Client: The target is FxLYD domain-containing protein, from Erwiniaceae, and the binder is an antibody Fv.
Target sequence: MKKIFTGVMLGLIVASTGAYADVNNPHAKVTDLHTAKDSNGISYVDGLVQNTSDHVLTMMAVKVNLLKNGVVVADTIGMAQNIQPEQSWKLHAAYPDTDKPDTFQVTEVMTLPH
Starting Fv (H: heavy chain, L: light chain, each numbered straight through from its first residue): VH: DVQLQESGPSLVKPSQTLSLTCSVTGDSITNDYWSWIRKFPGNRLEYMGYVPSDGFTYYNPSLKSRISITRDTSKNQYYLDLNSVTTEDTATYYCANGFGAYWGQGTLVTVSA VL: DIVLTQSPATLSVTPGNSVSLSCRASQSVSSRLHWYQQKSHESPRLLIKFASESLSGIPSRFSGSGSGTDFTLSINSVETEDFGMYFCQQSASALYTFGGGTKLEIK

This is the structural model for those sequences.
């Protein structure tokens, strides 16, 4: 018998049959995620996104939900193009904050090509 | 207190390159995205493109073959080069931060023989 | 490209009256629609972000509403300093676009 369970780590199994989900994209590393507000009161999701593949990614994108008490109240996306292997870029994605979200969750990390 | 100021020529001849500078004070240009926007006679605004703090520069597809937006982080400046201008490129040119909360005062550039 | 159609092109109003300015998008922009004011000889000024969120220092007589394709900027009790151009702008696609503007002028 095997421990398929040791191969089932939290966050590793996000795909359903016939679908693709890339919250845990092997070609990207997302770190330092936090929210910030600028002097004009514009709210951002900030972070650092690295191309961890061995080739140029012509596009990278990070989709984020903003939540208030576990309910999605907004979403945002940050994008960058032509990121060299091992190169990082700053996520700086503005979001609407009228509903005063208290947390966020990355829902998709996209790369092209794979 | 973030401030932006455009500088460059006010008159450019057809077929030449229009080159503008945006000087940013009060914040580092590495902390935001930075854009060029122009306003034609008749009040039409056109988003020309932007440069992030690092990574990809985006260009309006209608300008893609003629436009370059670059930056110099040591001078805290970013630049517009628009090649092969025609009289249809006559406009007031603005620099702005990516979200559009801060704008320069604008500079009128006339393309005329 | 996402096309933003603003109407009316010109709106004449007596100070003290209220007005509504329309912006219609050619496809859904969700809430990623922003409103600018531009007075003569000035740079555009951001009034409303994300359809309905006022920037700090914007008079409360300005409000925004809408989602998807249909958006409205409302000005309650127009004041003489409010005359000028108003533009909507979308940030739902990589190519940001502006509406053609509405000129608010004294009647």
């Amino acid at each position: 018998m095997k421990k398929i369970f040791t191969g089932v780590m939290l966050g590793l199994i996000v795909a359903s049959t016939g679908a693709y989900a890339d919250v845990n994209n092997p070609h990207a590393k997302v770190t330092d995620l936090h929210t910030a507000k600028d002097s004009n009161g514009i709210s951002y999701v900030d972070g650092l996104v690295q191309n961890t593949s061995d080739h140029v990614l012509t596009m990278m994108a990070v989709k984020v939900n903003l939540l208030k008490n576990g309910v999605v109240v907004a979403d945002t996306i940050g994008m960058a193009q032509n990121i060299q292997p091992e190169q990082s870029w700053k996520l700086h994605a503005a979001y609407p904050d009228t509903d005063k979200p208290d947390t966020f969750q990355v829902t998709e990390v996209m790369t092209l090509p794979h | 207190d973030v401030q932006l100021q455009e500088s460059g020529p006010s008159l450019v001849k057809p077929s030449q390159t229009l080159s503008l500078t945006c000087s940013v004070t009060g914040d580092s240009i590495t902390n935001d995205y930075w854009s060029w926007i122009r306003k034609f006679p008749g009040n039409r605004l056109e988003y020309m493109g932007y440069v992030p703090s690092d990574g990809f520069t985006y260009y309006n597809p209608s300008l893609k073959s003629r436009i370059s937006i670059t930056r110099d982080t040591s001078k805290n400046q970013y630049y517009l080069d628009l090649n092969s201008v025609t009289t249809e490129d006559t406009a007031t040119y603005y620099c702005a931060n990516g979200f559009g909360a801060y704008w320069g005062q604008g500079t009128l550039v006339t393309v005329s023989a | 490209d996402i096309v933003l159609t603003q109407s009316p092109a010109t709106l004449s109003v007596t100070p003290g009256n209220s007005v509504s300015l329309s912006c219609r998008a050619s496809q859904s922009v969700s809430s990623r629609l922003h409103w600018y004011q531009q007075k003569s000889h000035e740079s555009p000024r951001l009034l409303i972000k994300f359809a309905s969120e006022s920037l700090s220092g914007i008079p409360s007589r300005f409000s925004g509403s809408g989602s998807g394709t249909d958006f409205t900027l409302s000005i309650n009790s127009v004041e003489t300093e409010d005359f000028g151009m108003y533009f909507c702008q979308q940030s739902a696609s990589a190519l940001y676009t502006f509406g053609g503007g509405t000129k608010l002028e004294i009647k």
Structures and outcomes here are all computed; each design is judged by a predicted interface score, not by a measurement.

Client: The first design carries H:Asp54Phe in CDR-H2 and L:Leu55Asp in CDR-L2. How does it fare?

Consultant: It scores far below the baseline, which stays as it is. In the baseline, H:Asp54 hydrogen-bonds to the backbone of the target's Lys90, and L:Leu55 lightly touches the target's Asn40. With both replacements, the model no longer places the antibody confidently. Phe has no polar group to replace that hydrogen bond, which may contribute, but the two changes can't be separated.

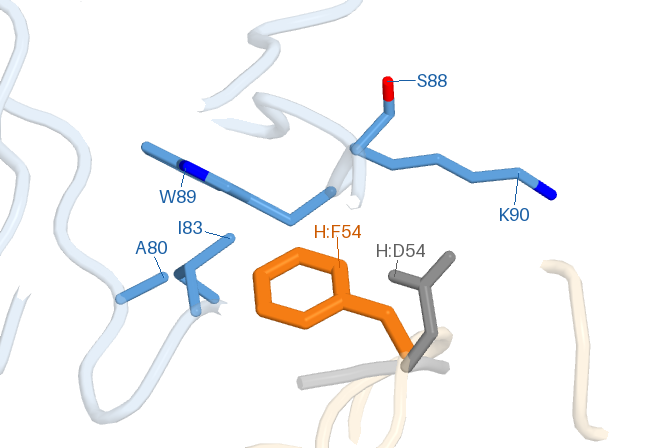
H:Asp54Phe laid onto the earlier design's pose, near the target's Trp89 and Lys90, with the old side chain in gray, the new one in orange and the target's residues in blue. Only one of the repeated predictions is pictured each time, with dashes for its possible hydrogen bonds; the text counts only contacts that most of the models share.

Client: Next, two aromatic side chains are removed: H:Phe56Gly in CDR-H2 and L:Phe50Gly in CDR-L2.

Consultant: Far below the baseline, so neither is kept. H:Phe56 only grazes the target's Gln81 and Asn82, while L:Phe50 packs against its Ala94, Tyr95 and Pro96. Gly has no side chain to fill either place, and the predicted pose becomes uncertain. Lost hydrophobic surface is a likely reason, though the design doesn't show which ring matters more.

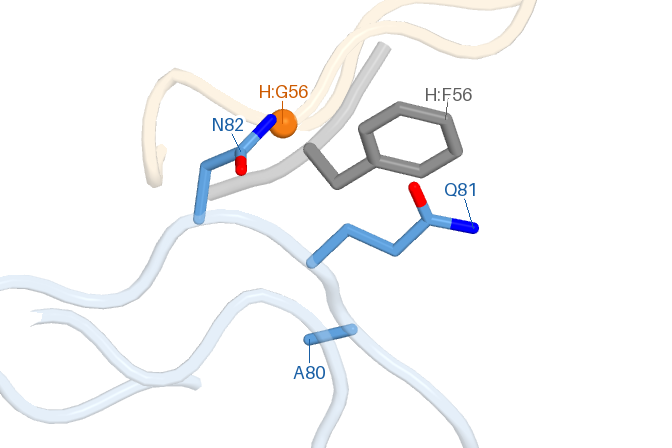
H:Phe56Gly laid onto the earlier design's pose, beside the target's Ala80, Gln81 and Asn82.

Client: What about H:Asp54Asn with H:Phe56Met, both in CDR-H2?

Consultant: This pair also scores far below, and the baseline stands. Asn is nearly the same size as Asp and can still hydrogen-bond, but it carries no negative charge. Met keeps position 56 hydrophobic without the aromatic ring. No reliable pose remains in which to check the Lys90 bond. The missing charge at 54 may matter, but Met is a second possible cause.

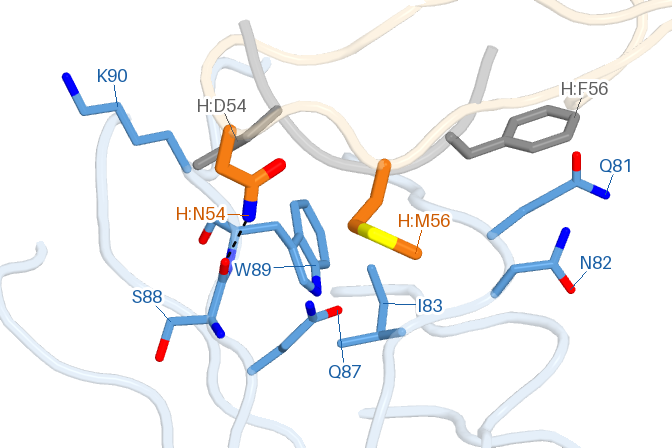
H:Asp54Asn and H:Phe56Met, near the target's Gln81, Asn82, Ile83 and Lys90.

Client: And H:Asp54Trp together with L:Leu55Gln?

Consultant: The score falls far below the baseline again, and the design is dropped. Trp puts a large, mostly hydrophobic side chain where a small, charged one bonds to Lys90's backbone. Gln makes the light-chain position beside Asn40 polar. The size of Trp is a plausible problem, but the placement is too uncertain to show what it would touch.

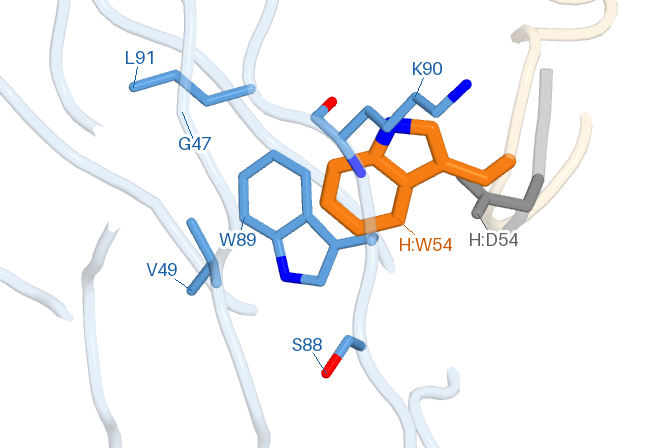
H:Asp54Trp laid onto the earlier design's pose, with the target's Trp89, Lys90 and Leu91 among the residues drawn.

Client: Now H:Gly55Arg in CDR-H2 and L:Glu53Gln in CDR-L2.

Consultant: Far below, with no confident placement; the baseline is unchanged. H:Gly55 has no steady contact with the target, so Arg adds a long, positive side chain where there was none. L:Glu53 is busier: it packs on the target's Pro96 and Thr98 and hydrogen-bonds at Asp97 and Thr98, although its negative charge lies close to Asp97's. Gln removes that repulsion while keeping similar size. The bulk and charge of Arg may be what hurts, but this design alone can't settle it.

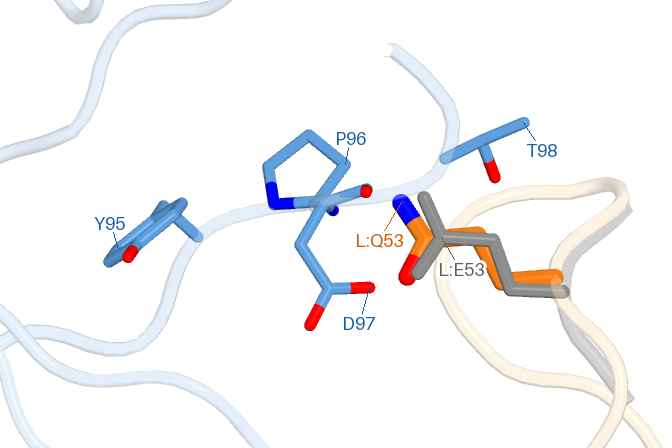
L:Glu53Gln laid onto the earlier design's pose, near the target's Pro96, Asp97 and Thr98.

Client: H:Asp32Asn in CDR-H1 comes with H:Tyr102Phe in CDR-H3. Both are close in shape to the originals.

Consultant: Even so, the design scores far below the baseline and is not carried forward. H:Asp32 barely reaches the target's His92. H:Tyr102 does more, hydrogen-bonding to Ser39 and Asn40 and packing on Asn40. Phe keeps the ring but lacks the hydroxyl, so the loss of polar contact there is one possible reason. Asn also removes a charge at 32, which leaves the cause shared.

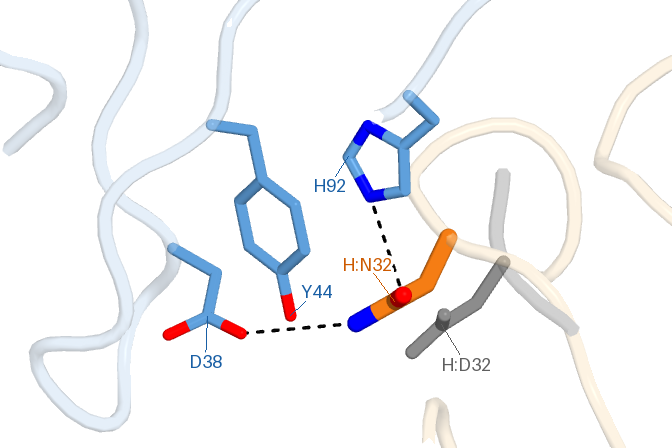
H:Asp32Asn, with the target's Asp38, Tyr44 and His92.

Client: Does a larger ring serve better? This design has H:Tyr102Trp, plus L:Lys49Gln in the light-chain framework.

Consultant: It scores far below, and the baseline holds. Trp is bulkier than Tyr and has no hydroxyl to offer Ser39 and Asn40. Meanwhile, L:Lys49 forms a salt bridge with the target's Asp97 and packs on Ile42. Gln is neutral, so it can't form that salt bridge. Either loss could contribute to the uncertain pose.

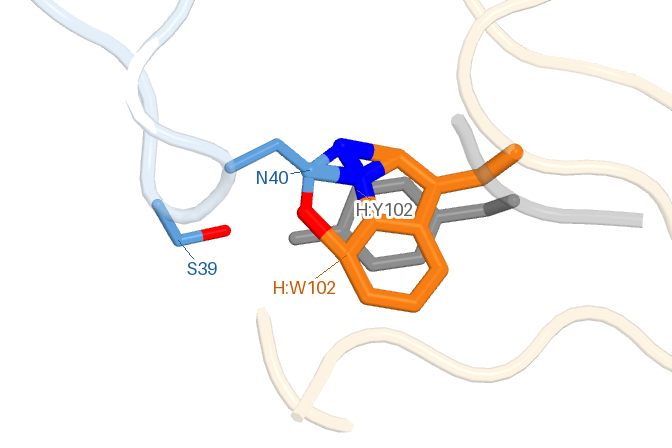
H:Tyr102Trp, with the target's Ser39 and Asn40.

Client: H:Tyr102Pro next, paired with L:Arg32Lys in CDR-L1.

Consultant: Far below the baseline, which is retained. Pro has neither the ring nor the hydroxyl that Tyr uses at Asn40 and Ser39. L:Arg32 hydrogen-bonds to the target's Thr76 and to the backbone of Asp75; Lys keeps the positive charge but has a different polar group. The larger chemical change is at H:102, but that doesn't prove it is responsible.

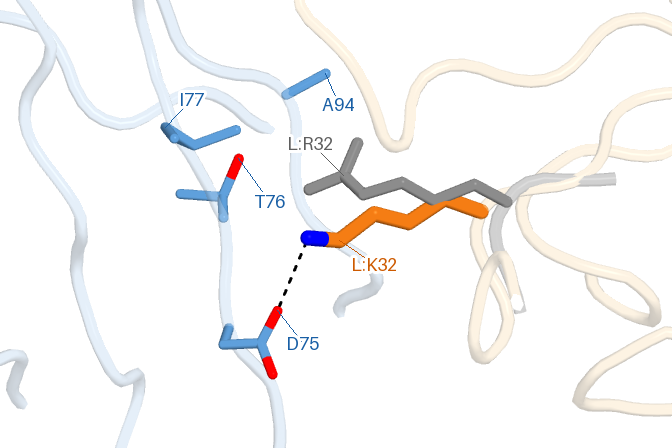
L:Arg32Lys, near the target's Asp75, Thr76 and Ala94.

Client: H:Asp54Asn returns, this time with L:Leu55Thr.

Consultant: The outcome is far below once more, and the baseline stays. The neutral Asn again replaces the charged partner of Lys90's backbone, while Thr is smaller and more polar than the Leu that brushes Asn40. Loss of charge at H:54 remains a reasonable suspect, but Asn has yet to be tried alone.

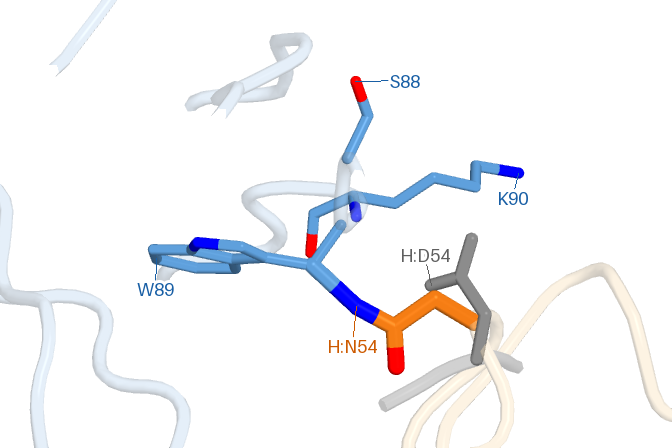
H:Asp54Asn, beside the target's Ser88, Trp89 and Lys90.

Client: What do L:Arg32Tyr and L:Glu53Gln do together?

Consultant: They score far below the baseline, so both are set aside. Tyr is neutral and aromatic, whereas L:Arg32 is positive and hydrogen-bonds at Asp75 and Thr76. Gln again removes the like charge near Asp97. The loss of Arg's charge may weigh more, but the model gives no dependable contacts to confirm it.

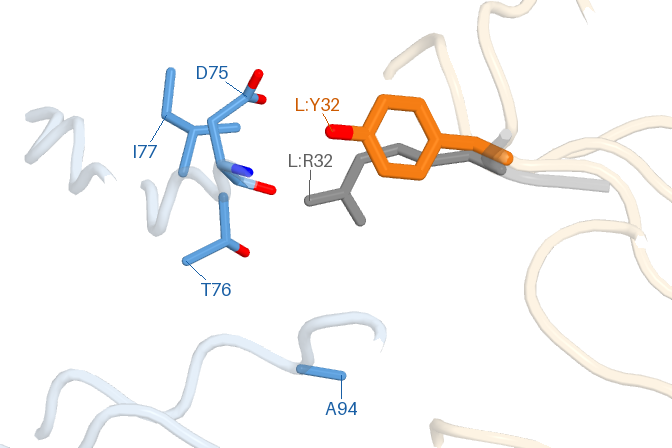
L:Arg32Tyr laid onto the earlier design's pose, near the target's Asp75, Thr76 and Ala94.

Client: H:Thr30Ser in CDR-H1 looks mild. It comes with H:Phe99Leu in CDR-H3.

Consultant: The pair scores far below, leaving the baseline in place. H:Thr30 only skims the target's Lys90, and Ser is just slightly smaller. H:Phe99 packs on Ile42 and Ala94; Leu is still hydrophobic but has no aromatic ring. That lost ring is the likelier reason, as an inference only.

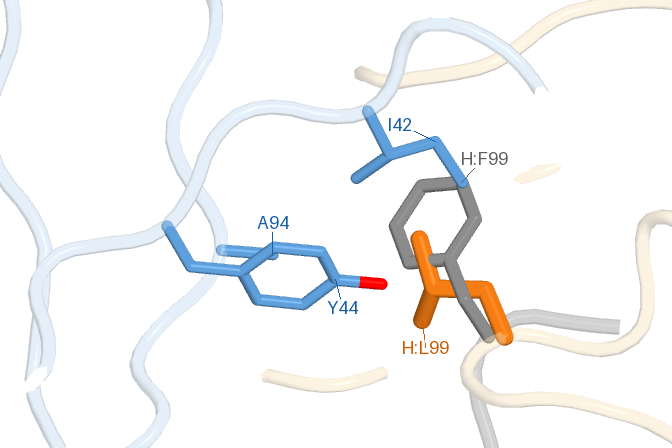
H:Phe99Leu, with the target's Ile42, Tyr44 and Ala94.

Client: L:Arg32Tyr appears again, now beside L:Ser31Asn in the same loop.

Consultant: Far below the baseline, and not kept. L:Ser31 makes only a slight contact with the target's Pro96, and Asn is larger there. The loss of Arg's positive charge at 32 again fits the result, but the neighboring change keeps the question open.

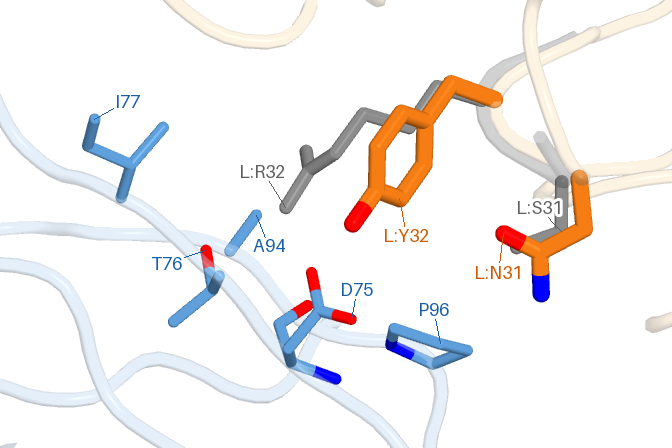
L:Ser31Asn and L:Arg32Tyr laid onto the earlier design's pose, with the target's Asp75, Thr76 and Pro96.

Client: And H:Phe99Leu with H:Ala101Pro, both in CDR-H3?

Consultant: This too scores far below, and the baseline survives. H:Phe99 covers Ile42 and Ala94, while H:Ala101 packs on Asn40. Leu gives up the ring, and Pro makes the loop more rigid. Either could upset the predicted fit.

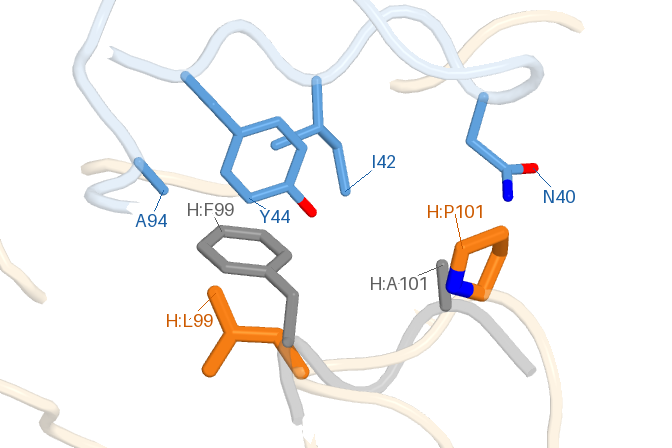
H:Phe99Leu and H:Ala101Pro laid onto the earlier design's pose, near the target's Asn40, Ile42 and Ala94.

Client: Two Met side chains now: L:Leu55Met in CDR-L2 and L:Ala94Met in CDR-L3.

Consultant: This design scores above the baseline and becomes the new one, with both replacements carried forward. L:Met55 still touches Asn40 lightly and now brushes Ile42 as well. L:Ala94 had no steady contact, whereas L:Met94 packs on the target's Met79 and Gln81. The added hydrophobic reach of Met94 is a likely reason, though the two replacements were not tested apart.

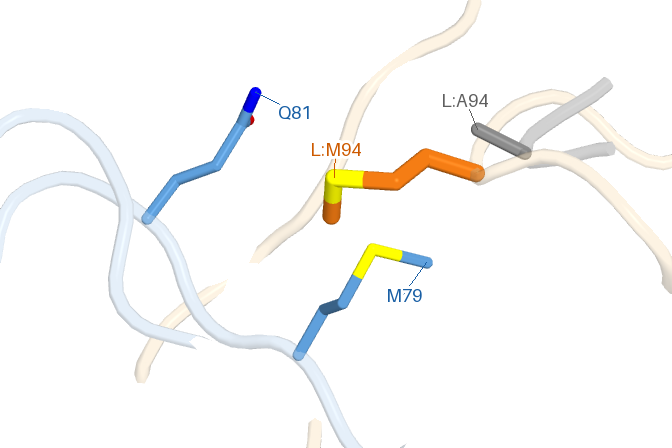
L:Ala94Met, with the target's Met79 and Gln81.

Client: On that baseline, what of H:Thr30Arg and H:Tyr33Phe, both in CDR-H1?

Consultant: It scores far below, so the Met-bearing baseline remains. Here the contacts can be read: H:Arg30 still only grazes Lys90, and the packing of H:Tyr33 on His92 shrinks to a light touch with Phe. Arg brings a positive charge near the positive Lys90, which may be unfavorable, but these small contact changes don't fully explain so large a drop.

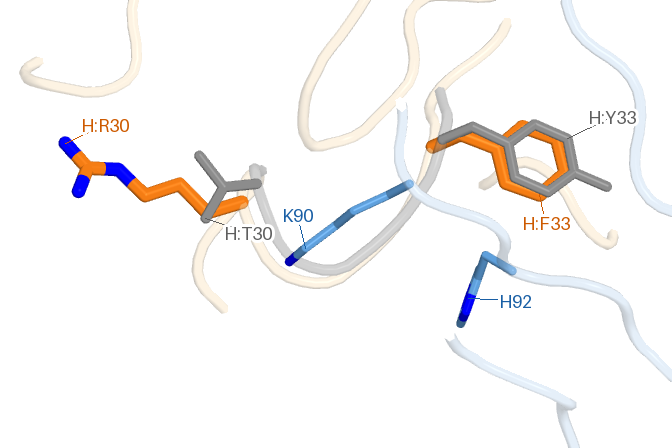
H:Thr30Arg and H:Tyr33Phe, with the target's Lys90 and His92.

Client: The same two positions, now as H:Thr30Tyr and H:Tyr33Asp?

Consultant: Level with the baseline, so there is no gain to carry forward. H:Tyr30 still grazes Lys90, and H:Asp33 touches His92 only lightly, where Tyr packs on it. That is almost the same contact picture as in the previous design, with a very different score. The contacts don't explain the difference.

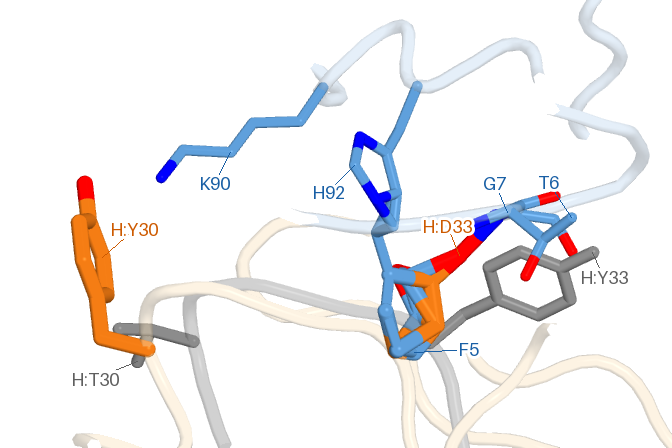
H:Thr30Tyr and H:Tyr33Asp, with the target's Lys90 and His92 among the residues drawn.

Client: H:Phe99Met and L:Glu53Trp?

Consultant: Far below the baseline, with the pose uncertain again; neither is kept. Met is hydrophobic but lacks the ring that packs on Ile42 and Ala94. Trp is much larger than Glu and can't reproduce its carboxylate's hydrogen bonds around Asp97 and Thr98. Both changes are plausible causes.

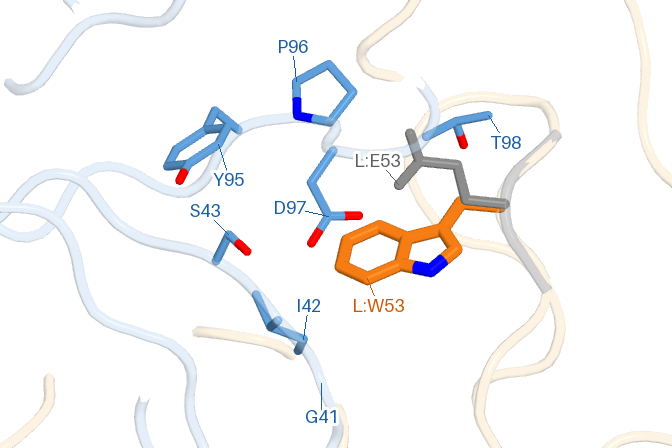
L:Glu53Trp laid onto the earlier design's pose, near the target's Pro96, Asp97 and Thr98.

Client: Now H:Tyr58Phe in CDR-H2, with L:Glu53Gln.

Consultant: It scores above the baseline and replaces it. H:Phe58 packs on the target's Gln81 just as Tyr did. L:Gln53 loses its contacts with Thr98 but packs on Pro96 and Asp97 and keeps the hydrogen bond to Asp97's backbone. Removing the negative charge beside Asp97 is a sensible explanation, though H:Tyr58Phe may share the credit. Not everything improves: H:Tyr102 loses a hydrogen bond to Asn40, and L:Arg32 loses its packing on Thr76.

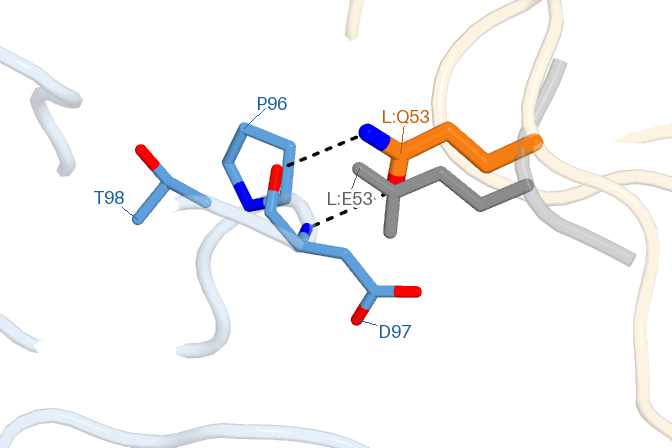
L:Glu53Gln, with the target's Pro96, Asp97 and Thr98.

Client: Which design is best overall, and what does it contain?

Consultant: The last baseline, with H:Tyr58Phe, L:Glu53Gln, L:Leu55Met and L:Ala94Met. It scores far above the starting design.
Best design: VH: DVQLQESGPSLVKPSQTLSLTCSVTGDSITNDYWSWIRKFPGNRLEYMGYVPSDGFTFYNPSLKSRISITRDTSKNQYYLDLNSVTTEDTATYYCANGFGAYWGQGTLVTVSA VL: DIVLTQSPATLSVTPGNSVSLSCRASQSVSSRLHWYQQKSHESPRLLIKFASQSMSGIPSRFSGSGSGTDFTLSINSVETEDFGMYFCQQSASMLYTFGGGTKLEIK

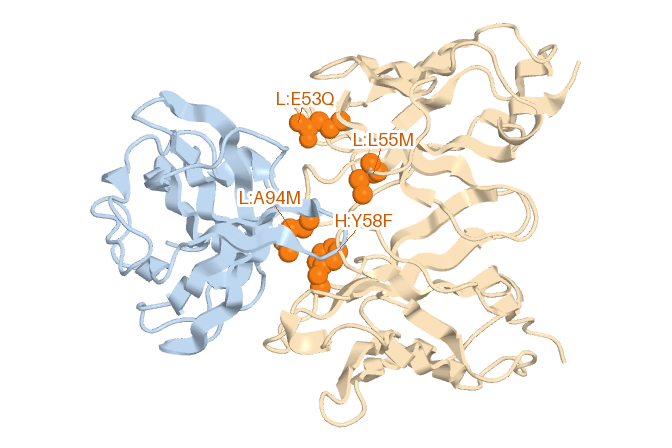
The whole final complex, target in pale blue and binder in pale orange, with the side chains that differ from the start as orange spheres.

Client: So what does this target want from a binder?

Consultant: The predictions favor a hydrophobic core with polar contacts around it. H:Phe99 covers Ile42 and Ala94, and L:Phe50 covers Ala94, Tyr95 and Pro96. Keep both aromatic: Leu and Met at H:99 and Gly at L:50 appear only in designs that score far below. Met suits L:94, where it reaches Met59, Met79, Ala80 and Gln81 in the final model, and L:55, where it packs on Ile42.

Around that core, keep H:Asp54 for Lys90's backbone, H:Tyr102 for Ser39 and Asn40, and the positive L:Arg32 and L:Lys49, the latter facing Asp97. Every replacement tried at these four positions sits in a design far below its baseline, always with a partner, so the evidence is consistent but not isolated.

At L:53, Gln is favored in the final design, yet it also appears in two poor ones, so its partners matter. H:33 is unsettled: Asp is level in one pairing, and Phe is far below in another. Avoid stripping away the aromatic rings, neutralizing the charges at H:54 and L:49, or adding Arg at H:55. Whether any of these designs really binds remains unknown.